Student: The target is a DUF3858 domain-containing protein from Flavobacterium: MLFFLNEKNPFKQEKREYPVDFGFPFAKRYAITITLPDNFEVENLPKSLGLIMEDNLGVFKFDVAVVDKKIQLSMIHQINEAIFPVDKYEMLKEYYKTMIAKQTEKIVLKRI

The starting nanobody is: QVQLVESGGGSVQAGGSLRLSCAASGRTISTYTMAWFRQAPGKERENVAVISPRGNLKYYAESVKGRFTISRDNAKNTVYLQMNSLKPEDTAVYYCAAKRDFGPLSWKESEYSYWGQGTQVTVSS

Folding the sequences together gives this model.
């Protein structure tokens, strides 16, 4: 099963000469429940994790569990500053790459 | 060629603390992503924490978040794992690992090229 979120990494440049401006601090929260068919069970789940930037600049949290034949997934992507100086660009790029890699991990089901 | 040596393991009662160190030699690790993995008896090796080259981005497995802190001192070519509020399920051999190329922080052991020999941590109830 392909887990799909529409996040794209906006930071494609290798280097940057001016600050990243988000305009405002923000948080994106997702809650998804997937009900399994009666003849399937989860073979593999992505692992839950936390990804933390220094100085409380941002956090990504990914939680996934199976409860009563339902896959419950939640994500928080939070940016706590509007403007990131140039010296933070590499960290932001790595943060987004890591978050997107996690969001695109697959949930594997098997037929019972 | 990077050589990694873990230290600081030992036995401690539940609720206690330990600090692991990973000393690197042969090459500076300041441009490497560094991680701690652990392997409990009879289980597959799993990622515990990851730290970016500059130390400004950190990843934690949910099972240790809030209890463990990864850090690095690039001047000493060393990575640390501070382990607080230890539980019996934290009993494992802990490995330091280095990722030699650029890319996102990775929890996958297959992406790590250099490994230490491990240090035993035992948490008794």
């Amino acid at each position: 099963m392909l887990f799909f979120l529409n996040e794209k990494n906006p930071f494609k440049q290798e280097k940057r000469e001016y600050p990243v401006d988000f305009g405002f601090p923000f948080a994106k929260r997702y809650a998804i429940t997937i009900t399994l068919p009666d003849n399937f069970e989860v073979e593999n789940l992505p692992k839950s994790l936390g990804l933390i930037m220094e100085d409380n600049l941002g956090v990504f949290k990914f939680d996934v569990a199976v409860v009563d034949k339902k896959i419950q997934l939640s994500m928080i992507h939070q940016i706590n500053e509007a403007i990131f100086p140039v010296d933070k660009y590499e960290m932001l790029k790595e943060y987004y790459k890591t978050m997107i890699a996690k969001q695109t991990e697959k949930i594997v089901l098997k037929r019972i | 060629q990077v050589q990694l040596v873990e230290s600081g393991g030992g036995s401690v009662q539940a609720g206690g603390s330990l600090r692991l160190s990973c000393a690197a030699s042969g090459r500076t690790i300041s441009t490497y992503t560094m991680a701690w993995f652990r392997q409990a008896p009879g289980k597959e090796r799993e990622n515990v924490a990851v730290i970016s080259p500059r130390g400004n981005l950190k990843y934690y497995a949910e099972s240790v978040k809030g209890r463990f802190t990864i850090s690095r001192d690039n001047a000493k070519n060393t990575v640390y794992l501070q382990m607080n509020s230890l539980k019996p399920e934290d009993t494992a051999v802990y490995y330091c690992a280095a990722k030699r190329d650029f890319g996102p922080l990775s929890w996958k052991e297959s992406e790590y090229s250099y490994w230490g020999q491990g240090t035993q941590v035992t948490v008794s109830s």

Tutor: All structures and binding effects here are computed and would need confirming by experiment.

Student: Numbering each chain sequentially, what does the binder mutation L57->N do?

Tutor: Predicted affinity falls sharply. In CDR2, L57 rests against target L51, M53, E94 and Y95, and with asparagine no reliable pose emerges. This largely hydrophobic patch probably suits a polar amide poorly.

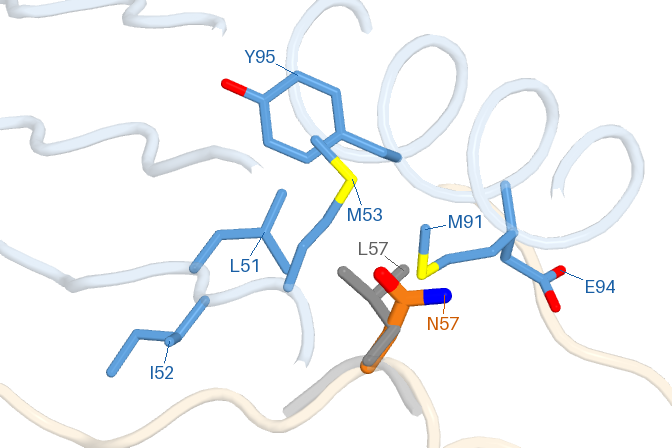
L57->N is overlaid on the earlier pose near target L51, M53 and Y95, with the old side chain gray, the new orange and target residues blue. These views use one predicted model apiece and draw its polar contacts as dashes; the text follows the consensus of the predictions, so the two can differ.

Student: What about R54->K with P104->S?

Tutor: This variant ranks better and becomes the working design. In CDR2, R54 has no stable partner, whereas K54 forms a salt bridge with target E90. In CDR3, serine trades proline's packing against target K97 and T98 for a hydrogen bond to K97. Either mutation could be responsible.

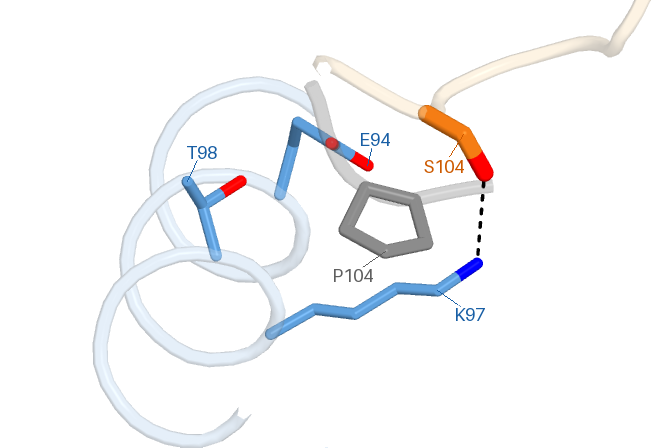
P104->S is shown with target E94, K97 and T98.

Student: And L57->F?

Tutor: Computed binding goes down steeply. Phenylalanine is hydrophobic too, yet gives no dependable pose, suggesting that the patch around target L51 and M53 also needs leucine's size and shape.

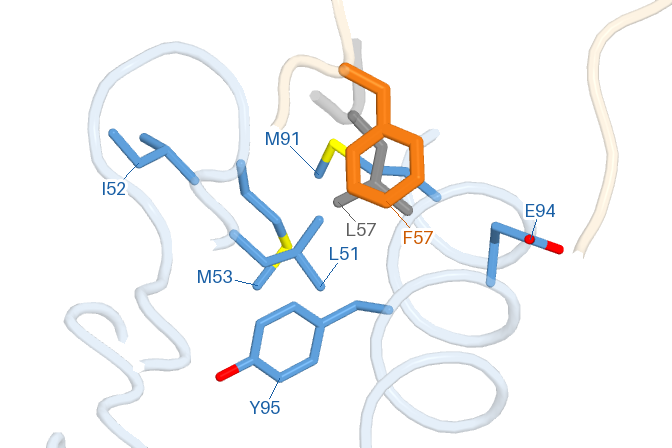
L57->F is shown with target L51, M53 and Y95.

Student: How do K58->Q and Y59->H fare?

Tutor: They underperform badly in silico. Binder position 58 keeps its backbone hydrogen bond with target I52. Its CDR2 neighbor Y59 lies against target L49 and L51, while histidine keeps L49 and bonds to the G50 backbone. Reduced hydrophobic contact may matter, though the mutations aren't separated.

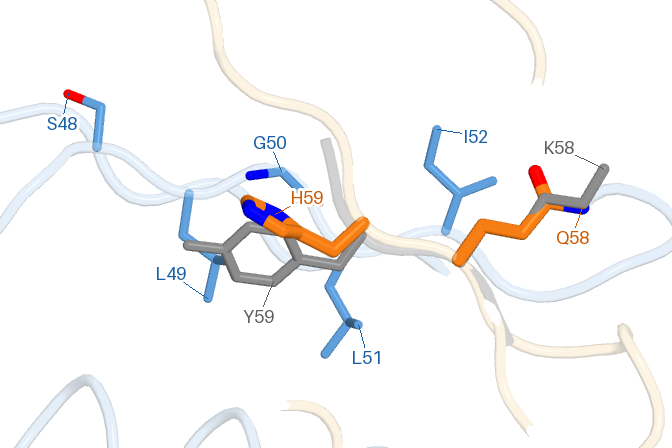
K58->Q and Y59->H appear beside target L49, G50, L51 and I52.

Student: What of N56->K, Y59->N, G103->L and L105->K?

Tutor: That variant ranks far worse. In CDR2, K56 gains a salt bridge with target E54 but approaches the positive K88. Binder positions 57 and 59 both lose target L51, and framework Y60 loses its backbone bond with target G50. In CDR3, L103 only grazes the surface and K105 gives up a backbone bond to target E94. The losses apparently outweigh the gains.

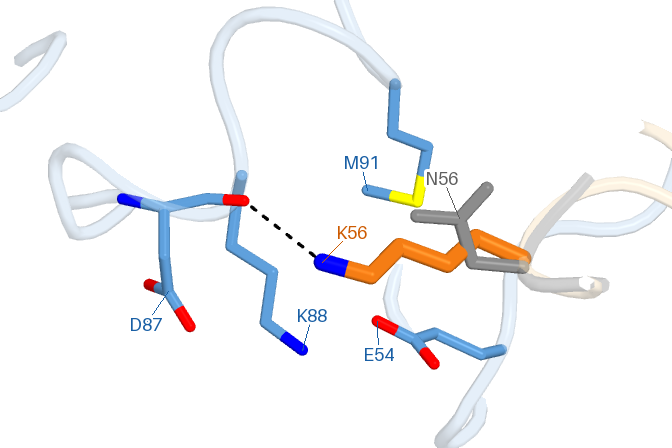
N56->K is shown with target E54, D87, K88 and M91.

Student: And S110->D?

Tutor: Predicted affinity is essentially unchanged, so S110 stays. Neither side chain at this CDR3 position engages the target consistently.

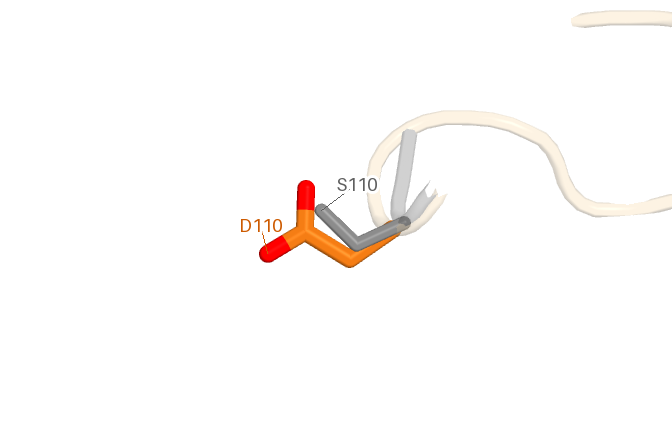
S110->D is shown with no target residue near enough to draw.

Student: What does S52->N do?

Tutor: It is predicted to strengthen binding and joins the working design. This CDR2 serine has no lasting contact, but the longer asparagine touches target E94 and hydrogen-bonds to it. That plausibly explains the gain, although other contacts shift: binder F102 gains a backbone bond to target K97, and binder K54 loses its salt bridge.

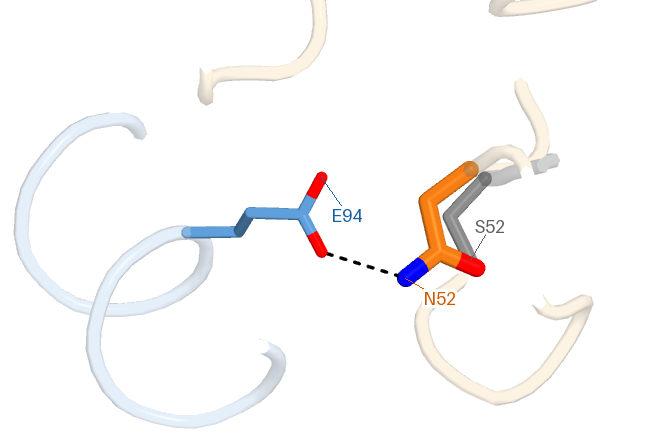
S52->N appears beside target E94.

Student: How about N52->I with G103->T?

Tutor: Computed binding goes down a long way. No pose is trustworthy, so any reason is tentative. Isoleucine cannot make asparagine's hydrogen bond to target E94, and threonine may crowd CDR3 where glycine skims target K93, E94 and K97.

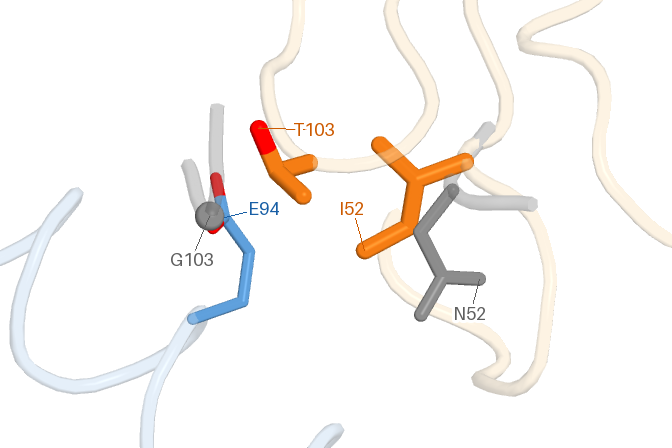
N52->I and G103->T are shown with target E94.

Student: And N52->Y with N56->T?

Tutor: The pair ranks much worse. Tyrosine still touches target E94 but hydrogen-bonds to T98 instead, while binder L105 loses its own bond to T98. Threonine preserves the contacts with target E54 and M91. That points toward the bulky tyrosine without proving it responsible.

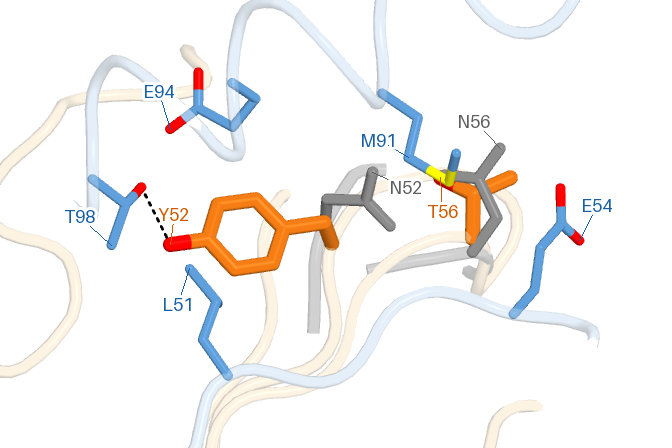
N52->Y and N56->T appear with target E54, M91, E94 and T98.

Student: What happens with G103->R and W107->Y?

Tutor: Predicted affinity falls. Arginine finds a salt bridge with target E14, but the neighboring binder F102 loses its bond to target K97. Further along CDR3, tryptophan covers target A101, K102 and E105, while the smaller tyrosine reaches only E105. Either loss could contribute.

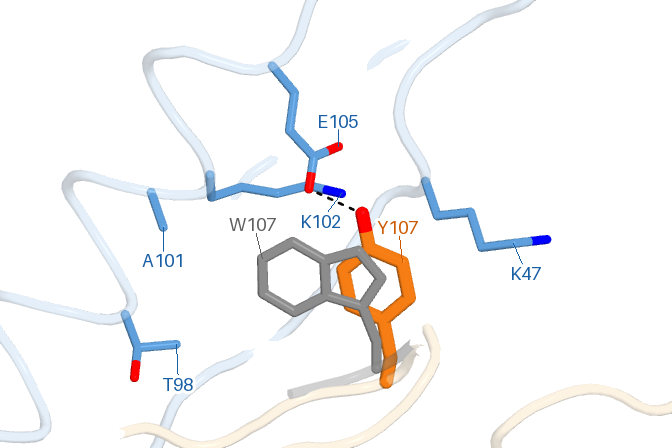
W107->Y is shown with target A101, K102 and E105.

Student: What about F102->G, S106->I, K108->Y and Y112->K?

Tutor: This variant outperforms in silico, and all four CDR3 mutations enter the working design. Unlike serine, I106 nestles against target T98 and K102, plausibly using their nonpolar carbons, while binder W107 loses contacts. G102 keeps the backbone bond to target K97, Y108 brushes target A101, and position 112 remains unengaged. Isoleucine is a likely contributor, but no variant isolates it.

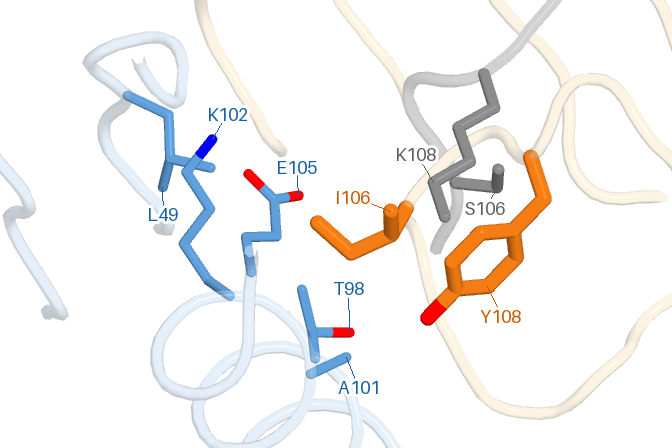
S106->I and K108->Y appear with target T98, A101, K102 and E105.

Student: And N52->Y, L57->W, Y59->R and S104->D?

Tutor: They are predicted to weaken binding greatly. The binder sits differently, with W57 making none of leucine's contacts. Y52 bonds to target E54 instead of E94, R59 leaves target L49 to pair with D55, and D104 loses target K97. These new polar contacts seem a poor substitute for the hydrophobic ones.

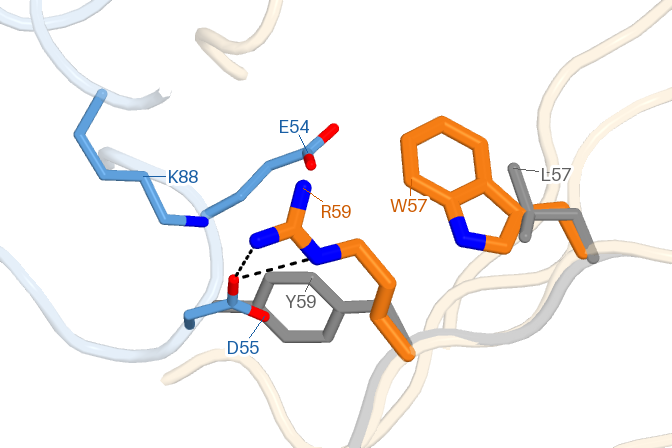
L57->W and Y59->R appear near target E54, D55 and K88, with the old binder overlaid on the new pose.

Student: How do N52->Q, K58->R, S104->G and Y108->R fare?

Tutor: They rank far worse. Glutamine touches target E94 without the hydrogen bond, perhaps because it is too long. R58 keeps its backbone pairing and R108 finds no partner. Target K97 loses both serine's packing and the bond from binder G102, so several causes are possible.

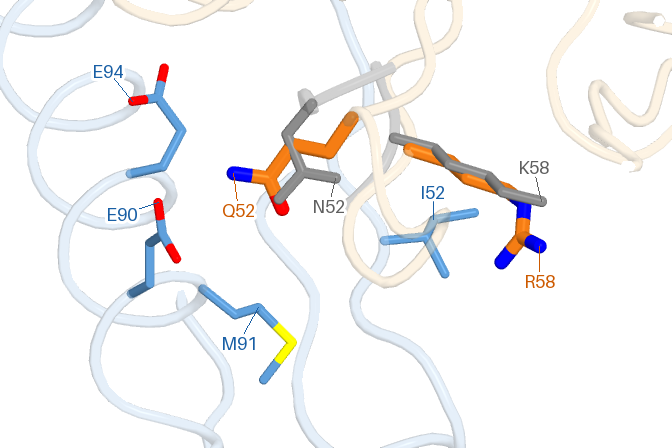
K58->R and N52->Q are shown with target I52 and E94.

Student: What does D101->E do?

Tutor: Computed binding holds about level, so D101 stays. This CDR3 aspartate lies near the negative target E90 and E94. Glutamate avoids that proximity without clear benefit, suggesting the repulsion costs little.

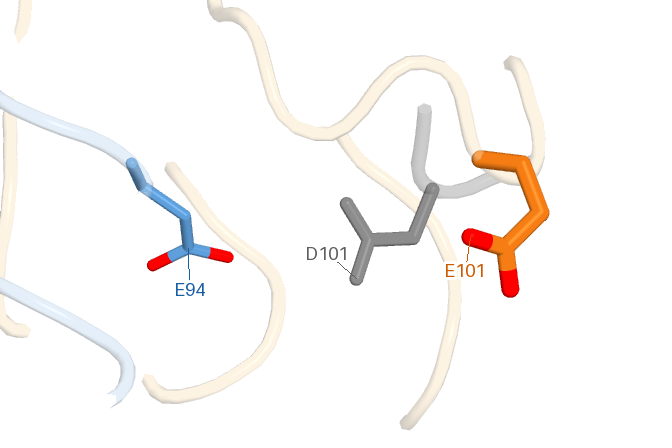
D101->E appears beside target E94.

Student: And L57->F, G103->I, L105->R and Y108->H?

Tutor: Predicted affinity falls drastically. With no credible pose, contacts can't explain it. L57->F is damaging alone in an earlier design and may suffice here, leaving the CDR3 mutations hard to judge.

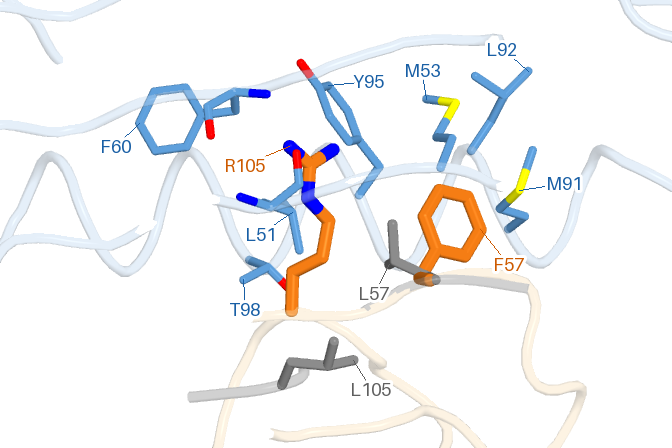
L57->F and L105->R are overlaid on the earlier pose near target L51, M53, Y95 and T98.

Student: What about K54->R, L57->K, L105->Q and Y108->R?

Tutor: The variant underperforms in silico. In a changed pose, R54 loses lysine's bond to the target D87 backbone, and the charged K57 leaves the hydrophobic patch. Q105 shifts from target T98 to E54 and M91, while R108 meets target L51 and T98 and forms a salt bridge with E94. These contacts may partly compensate.

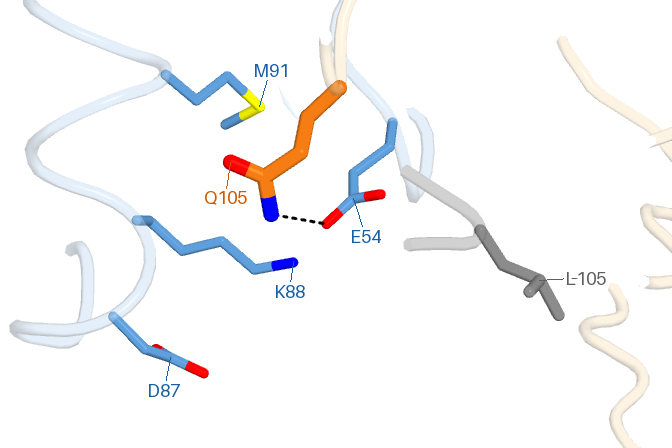
L105->Q appears near target E54 and M91, with the old binder overlaid on the new pose.

Student: Which design is best overall?

Tutor: The working design carrying S52->N, R54->K, F102->G, P104->S, S106->I, K108->Y and Y112->K. It ranks far better than the start and has a confidently predicted interface: QVQLVESGGGSVQAGGSLRLSCAASGRTISTYTMAWFRQAPGKERENVAVINPKGNLKYYAESVKGRFTISRDNAKNTVYLQMNSLKPEDTAVYYCAAKRDGGSLIWYESEKSYWGQGTQVTVSS

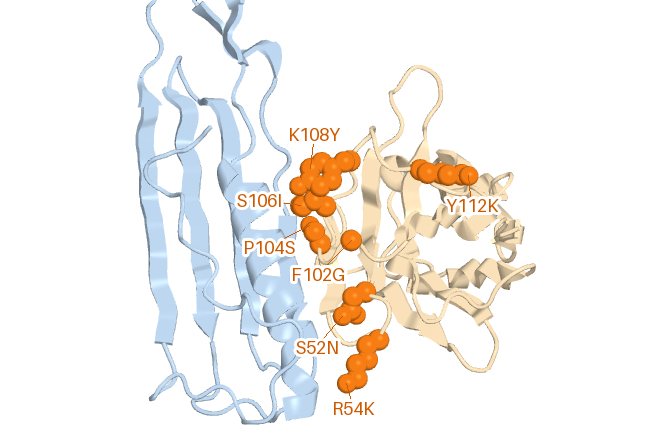
The final complex shows the target pale blue, the binder pale orange and side chains differing from the start as orange spheres.

Student: What does this target want from a binder?

Tutor: The predictions favor backbone pairing of binder positions 56, 58 and 60 with target E54, I52 and G50, alongside leucine at 57 against target L51, M53, E94 and Y95. They also favor asparagine at 52, bonding to target E94. Less certainly, since these positions change only in combinations, they prefer binder Y59 against target L49, lysine at 54 near target D87, small G103 and S104 beside target K97, and hydrophobic I106 against target T98 and K102.

They argue against replacing binder L57 with polar, charged or aromatic residues. Every variant that replaces binder N52 or Y59, or enlarges G103, also ranks worse, even when it gains a salt bridge.